The starting design is a 71-residue minibinder that lays one strand along the edge of a sheet in its target, a putative nickel-responsive regulator from Halorubrum, and rests a helix across the face of that sheet. All structures and binding effects described here come from a structural model and remain unverified predictions.

Target sequence: MTVVSVSMPEELLERIDGFADEHGYTGRSEVVREASRSLLGEFEDERLDDRELMGVVTVLFDYETTSVEERMMRLRHEHEGIVASNFHSHVGSRYCMELFVLEGSLDEISAFVGKVRATKDTLTVDYSVTPVDEFDPEDGEPSDDPVGNDADE

Starting binder sequence: SSDLEKALLEGVKIANEIGGKAEVEYYDKDHDKTVKVDISVYNKNGKKFSDKQIQHITSTKLKGLKELLKR

Folding the sequences together gives this model.
Amino acid sequence: MTVVSVSMPEELLERIDGFADEHGYTGRSEVVREASRSLLGEFEDERLDDRELMGVVTVLFDYETTSVEERMMRLRHEHEGIVASNFHSHVGSRYCMELFVLEGSLDEISAFVGKVRATKDTLTVDYSVTPVDEFDPEDGEPSDDPVGNDADE
Amino acid sequence: SSDLEKALLEGVKIANEIGGKAEVEYYDKDHDKTVKVDISVYNKNGKKFSDKQIQHITSTKLKGLKELLKR
């Protein structure tokens, strides 16, 4: 077993320690290992391998948070190969919503979602991933749920 | 509500078909106000979505709008 050191905000570390105590983990390392395995496995669904997928990513933010809007514009350009559409919305006078429709492989979509989720100062980030052929009218197969259902935690 | 969903569906369809802007107004009776949603769309190479895809996009936008309306 390799020993590593990581830097974290003190508040996050306190929440990890509290979670470990509350849920019977032996310590923070066990919580971090489990959380890491969960995150790394989020986009490991064999039903999605080698298929063309439609991803829908929603980012909610405050109008005054210009860094989020700038980041979303950069990500759209950086990943333009998979961005099939972008719906930018102003909601009332205060809120914005970016909705990205992605078409690509699981690897391409997961990379984009990861960068969106890493963006600070968002209010909410949600996503879904669905094989494109599940929108065909004559295929009666139920739509499968995406790998993760919410990314805002 | 179904009224908000219908308005969003129409706005998304319009923006998808013309590749530009649409405006949706919805009366939120729970808060006694009209909510204005401006939609701007960029579609890759004139991409158009099927009716089922539009419904999926609209449902997703509705979820986000409901979250914002709670604020």

The binder's second strand pairs backbone to backbone with the target, with binder K36, D38, S40, Y42 and K44 opposite target G92, H90, H88, N86 and A84, respectively. The binder's second helix covers a largely hydrophobic surface that runs from target F135 and M54, through F87 and L99, to L60 and Y95. Each candidate makes one substitution in the binder and is compared with the current lead, which at first is this starting design.

The first candidate is E67F, in the second helix, where the glutamate lies against target L60. The predicted binding outcome, relative to the current lead, is a wash. The phenylalanine keeps the L60 contact and reaches target T124, while binder D38 gains a backbone hydrogen bond to target S89 and binder F49 meets target F87. These additions bring no clear benefit, so the larger hydrophobic surface does not seem to be needed here.

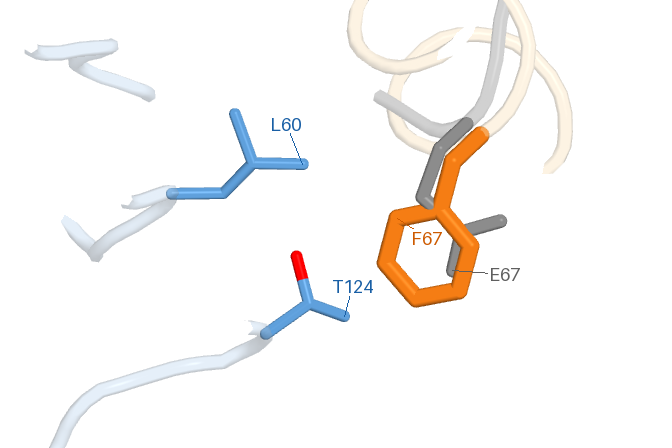
E67F beside target L60 and T124, with the old side chain in gray, the new one in orange and the target's residues in blue. The close-ups each come from a single predicted structure, whose polar contacts are dashed; the discussion ignores those that don't recur across predictions.

K36R changes a strand residue whose backbone pairs with target G92. When it is introduced, modelled binding is left essentially unchanged. Arginine makes the same backbone bond, and a contact made through the main chain probably cares little which positive side chain is attached.

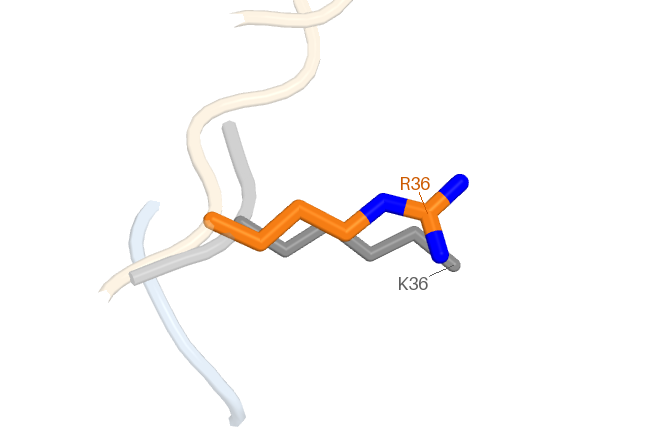
K36R, with no target residue close enough to be drawn.

H56Q replaces a histidine in the second helix that hydrogen bonds to target S128 and leans on target F135. If it is made, the binder is expected to bind worse. Glutamine keeps the S128 bond and adds target T130 and V56, but lets go of F135. Binder T60 also bonds to S128 while losing target L99, and binder K44 and E67 lose their contacts with target G81 and L60. A plausible reading is that the flat histidine ring suits the aromatic F135 in a way that extra hydrogen bonds cannot replace.

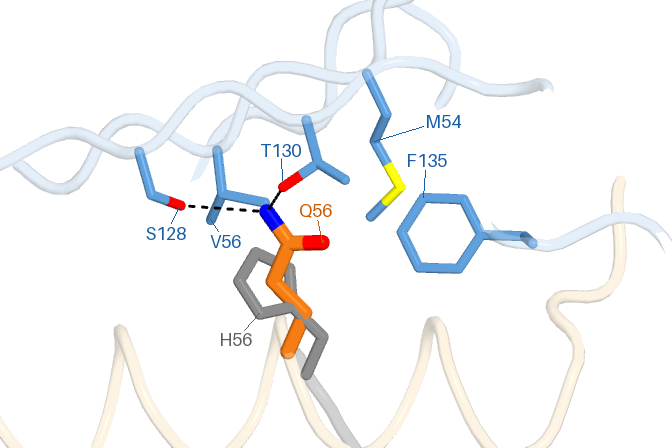
H56Q among target M54, V56, S128, T130 and F135.

Back on the strand, S40L alters the residue paired with the backbone of target H88. The computed outcome is about even with the current lead. The pairing survives and binder D38 gains a backbone bond to target S89, but the leucine side chain finds no steady partner, which likely explains why its bulk adds nothing.

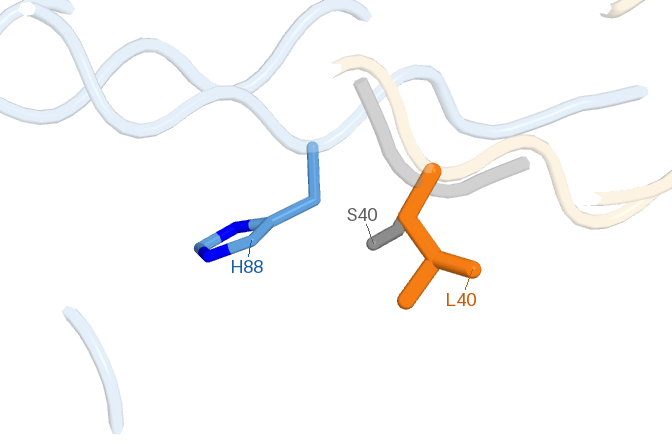
S40L next to target H88.

D38E lengthens the acidic residue whose backbone pairs with target H90. With it in place, predicted binding stays much the same. The glutamate retains that pairing, and its extra reach produces no new contact.

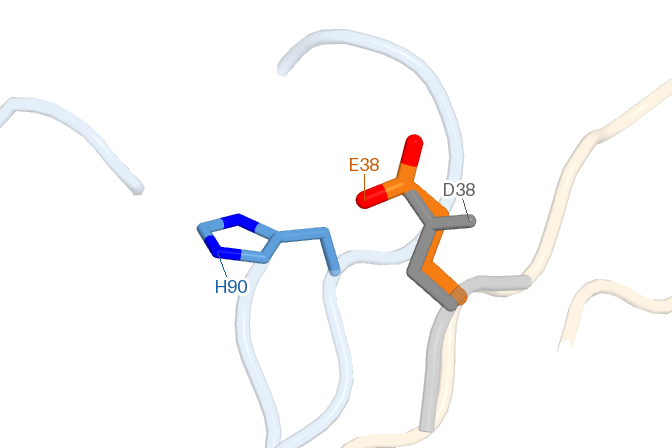
D38E next to target H90.

S40K puts a positive charge on the position paired with target H88. The binder is expected to bind equally well. As with leucine, the backbone pairing holds and binder D38 bonds to target S89. Since small polar, hydrophobic and charged residues all behave alike, the main chain appears to do the work here.

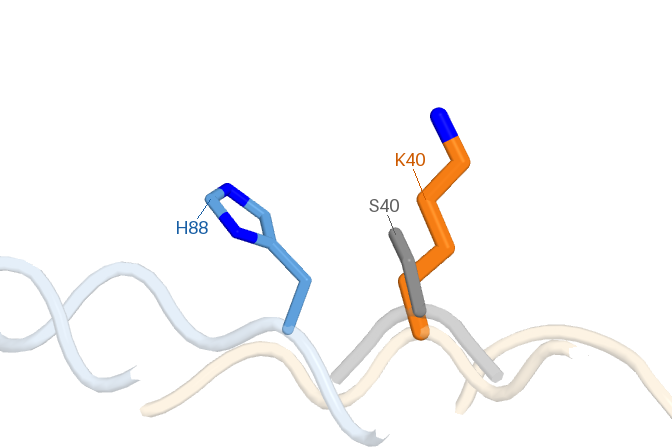
S40K next to target H88.

L68M is near the end of the second helix, where the leucine nestles among target L60, V91 and Y95. The predicted outcome against the current lead is a loss. Methionine touches the same residues, although binder T60 slips off target L99. The local contacts do not explain the result, but the branched, less flexible leucine may fit this hydrophobic hollow more snugly.

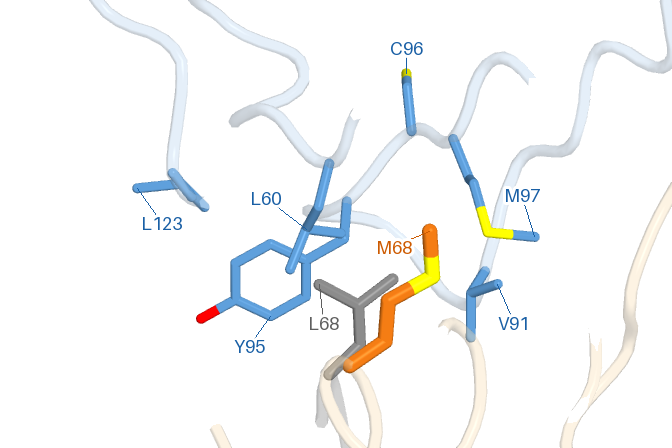
L68M among target L60, V91, Y95, C96, M97 and L123.

E67Q removes the charge from the glutamate lying against target L60. When it is introduced, modelled binding is essentially unchanged. Glutamine stays on L60 and hydrogen bonds to target T124 and D126. Those bonds may simply replace bonds to water, and together with E67F this suggests a tolerant position at the rim of the interface.

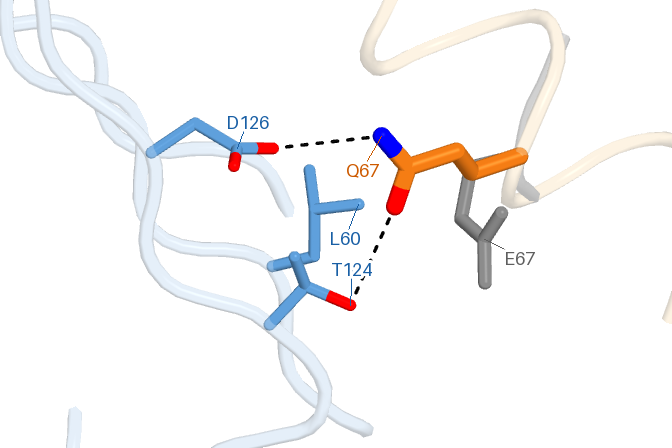
E67Q with target L60, T124 and D126.

R71V shortens the binder's C-terminal residue, which rests on target Y95 and L123. If it is made, the binder is predicted to bind worse. Valine has no lasting contact with the target, and binder T60 loses target L99. Arginine's long aliphatic stem can lie along hydrophobic side chains, and valine is probably too short to reach them.

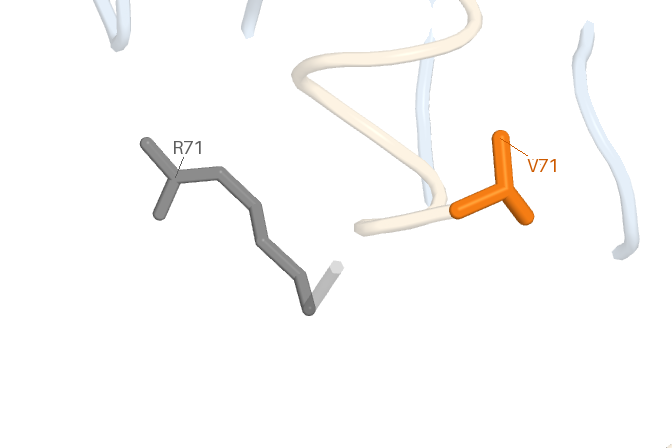
R71V, with the old binder laid onto the new pose and no target residue close enough to be drawn.

N43V sits in the loop just after the pairing strand, where the asparagine hydrogen bonds to target S85. The predicted outcome is a large gain, and this candidate becomes the current lead. Valine only grazes target A84 and S85, so its own contacts do not account for the size of the effect.

The packing around target F87 rearranges, however: binder I39 and L65 now meet the ring, while binder V12 and I57 leave it. Binder I57 also loses target L99, and binder D38 gains the backbone bond to target S89. Valine favors extended backbone conformations more than asparagine does, so it may firm up the end of the strand and let the binder seat differently.

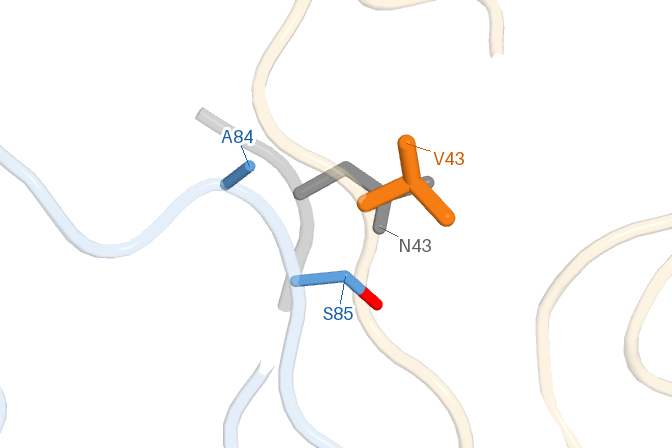
N43V beside target A84 and S85.

With N43V carried forward, T60N changes a residue in the middle of the second helix that contacts target V56 and L99. When it is introduced, modelled binding is weakened. Asparagine keeps only V56, and farther along the helix binder L65, L68 and L69 lose target F87, C96 and V91, respectively. Trading threonine's methyl group for a polar amide likely suits this hydrophobic surface poorly and disturbs how the helix lies.

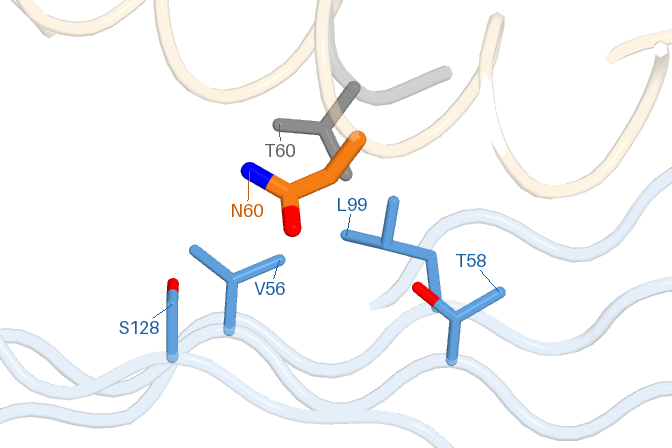
T60N with target V56, T58, L99 and S128.

L9R is in the binder's first helix, where the leucine has no consistent contact with the target. The binder is expected to bind equally well. Arginine makes no consistent contact either, so the position seems to lie outside the working interface.

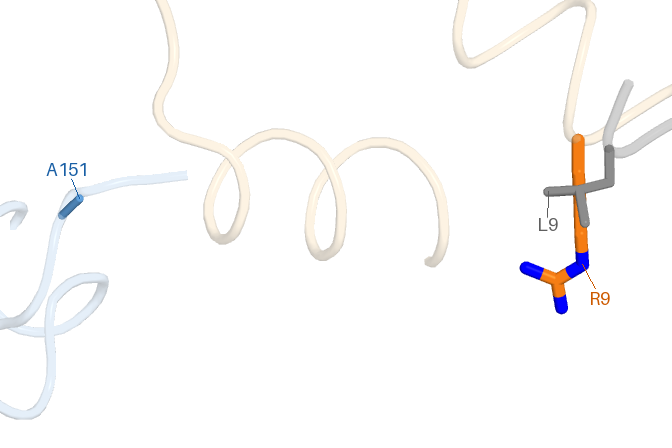
L9R with target A151.

K61A trims a lysine in the second helix that, in the current lead, lies against target F87 and L99. The predicted outcome is a large gain, and the current lead becomes N43V+K61A. Alanine still touches F87, and binder V12 returns to that ring.

The strand also slides by two residues along its partner. Binder T34 takes over the pairing with target G92, with binder K33 alongside, so binder K36 now faces target H90 and binder S40 faces target N86. The earlier contacts of binder V37 with target V91 and binder D38 with target S89 disappear. The likely reason for the gain is that a long, charged side chain fits awkwardly over this hydrophobic patch, whereas a small, helix-friendly alanine lets the binder settle into a better register.

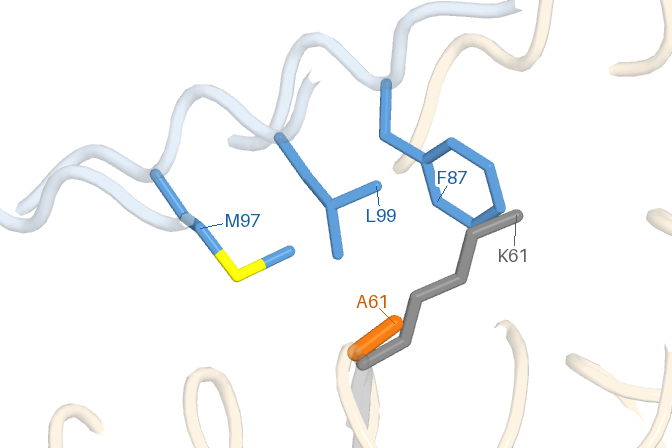
K61A with target F87, M97 and L99.

G64A adds a methyl group to a glycine in the second helix that only brushes target L60 and M97. When it is introduced into the new lead, predicted binding is essentially unchanged. Alanine makes a firmer contact with M97, but binder K52 loses a hydrogen bond to the backbone of target D136 and binder R71 leaves target L123. The small gains and losses may cancel.

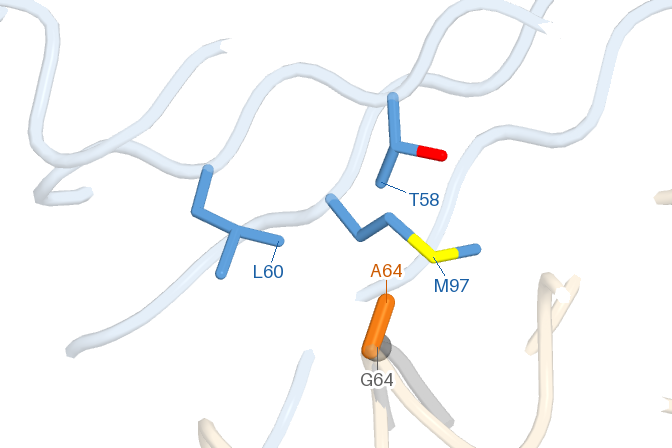
G64A with target T58, L60 and M97.

K52N lies near the start of the second helix, where the lysine rests on target F135 and bonds to the backbone of target D136. If it is made, the binder is expected to bind about as well as before. Asparagine stays against F135 and bonds to that residue's backbone instead, which suggests that neither the charge nor the particular bond matters much.

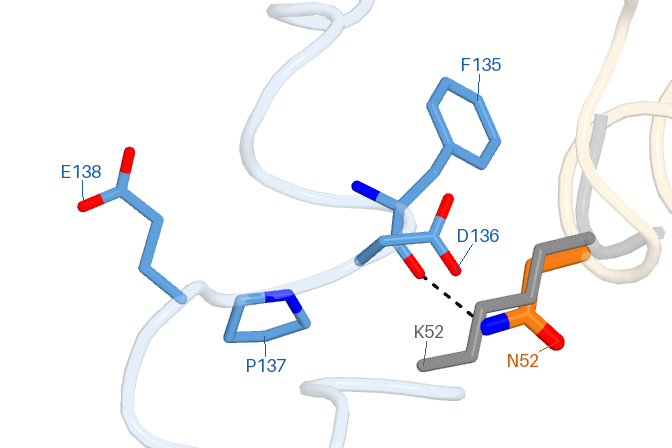
K52N beside target F135, D136, P137 and E138.

K36E reverses the charge of the strand residue now paired with target H90. The computed outcome against the current lead is a wash. Glutamate keeps the pairing and adds a backbone bond to target S89. As with K36R in the earlier register, the side chain seems to matter little.

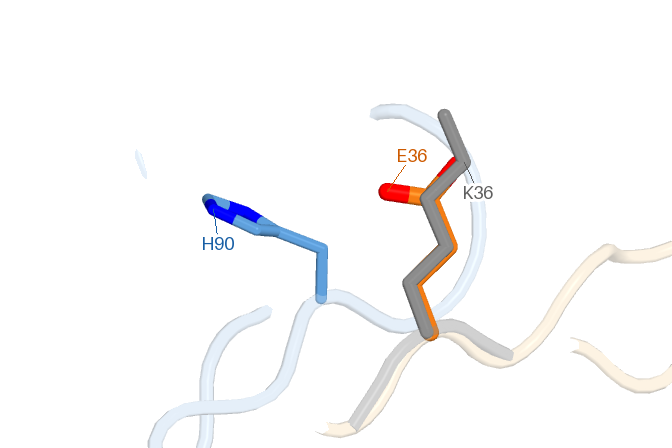
K36E next to target H90.

L65P replaces a leucine in the second helix that sits on target M97. When it is introduced, modelled binding is greatly weakened. The pose shifts, and the proline touches target L60 instead. Binder K33 and T34 leave target G92, binder K36 moves from target H90 back to G92, and binder A15 and N16 come against target F87. Proline has no backbone NH for helical hydrogen bonding, so it probably distorts the helix as well as removing a useful hydrophobic contact.

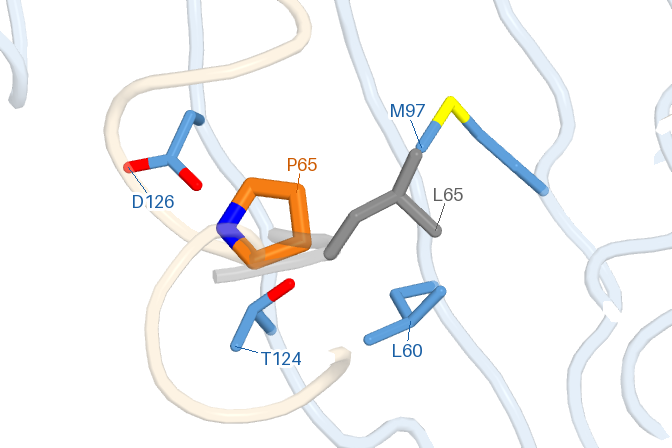
L65P with target L60, M97, T124 and D126, with the old binder laid onto the new pose.

S40R revisits the strand serine, whose backbone now bonds to target S85 and N86. The binder is predicted to bind equally well. Arginine preserves these bonds and adds nothing, so this position appears indifferent to its side chain in either register.

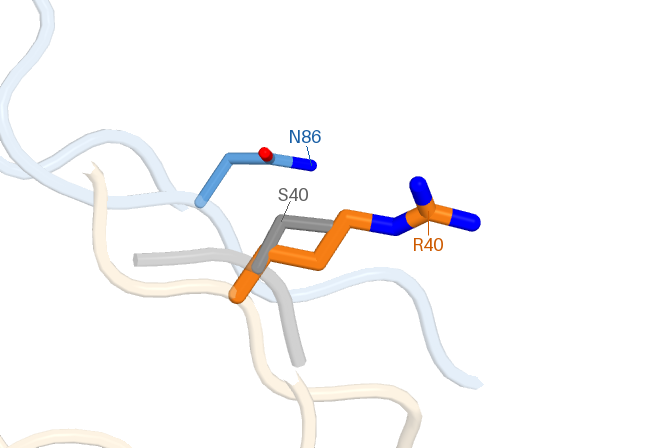
S40R next to target N86.

K52L places a hydrophobic residue where the lysine touches target F135 and bonds to the backbone of target D136. The predicted outcome is again a wash. Leucine keeps the F135 contact without the hydrogen bond, and binder K44 gains a bond to the backbone of target G81. Lysine, asparagine and leucine all touch F135 and fare alike, so the bond to D136 looks dispensable.

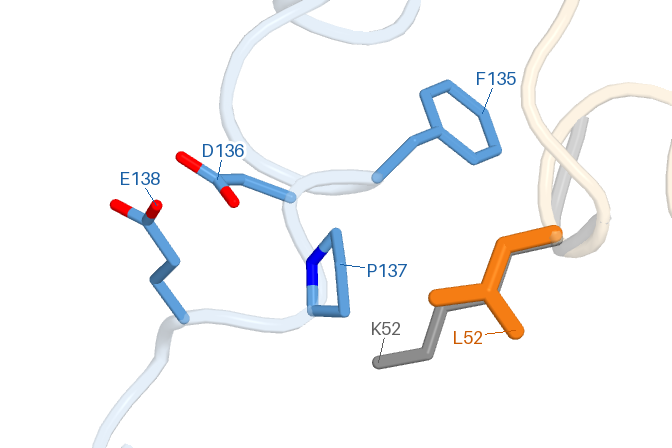
K52L beside target F135, D136, P137 and E138.

The best design overall is N43V+K61A, which has a confidently modelled interface and is predicted to bind far better than the starting design.

Final binder sequence: SSDLEKALLEGVKIANEIGGKAEVEYYDKDHDKTVKVDISVYVKNGKKFSDKQIQHITSTALKGLKELLKR

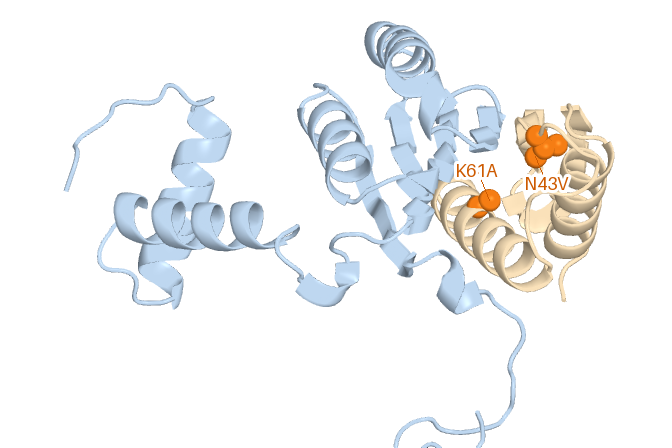
The whole final complex, with the target in pale blue, the binder in pale orange and the side chains that differ from the start as orange spheres.

What the predictions favor against this target is a strand paired along its exposed sheet edge, with hydrophobic side chains covering the adjoining face. Binder T34, K36, D38, S40 and Y42 bond through their backbones to target G92, H90, H88, N86 and A84. The side chains tried at binder positions 36, 38 and 40 make little difference, while valine is strongly favored over asparagine at 43, just past the strand. Target F87 is the hub of the interface, surrounded by binder L8, V12, V37, I39, I57 and A61, and at position 61 the small alanine is much preferred to lysine.

Along the second helix, the predictions favor histidine at binder position 56 against target F135 and S128, threonine at 60 against target V56, leucine at 65 on target M97, and leucine at 68 among target L60, V91 and Y95. The long arginine at 71 extends that cover to target L123. Binder positions 9, 52, 64 and 67 tolerate the substitutions tried, without benefit. The things to avoid are proline within this helix, long charged or amide side chains at 61 and 60 respectively, a short residue at 71, and the assumption that a conservative swap at 56 or 68 is harmless. Extra hydrogen bonds around the rim do not by themselves improve predicted binding.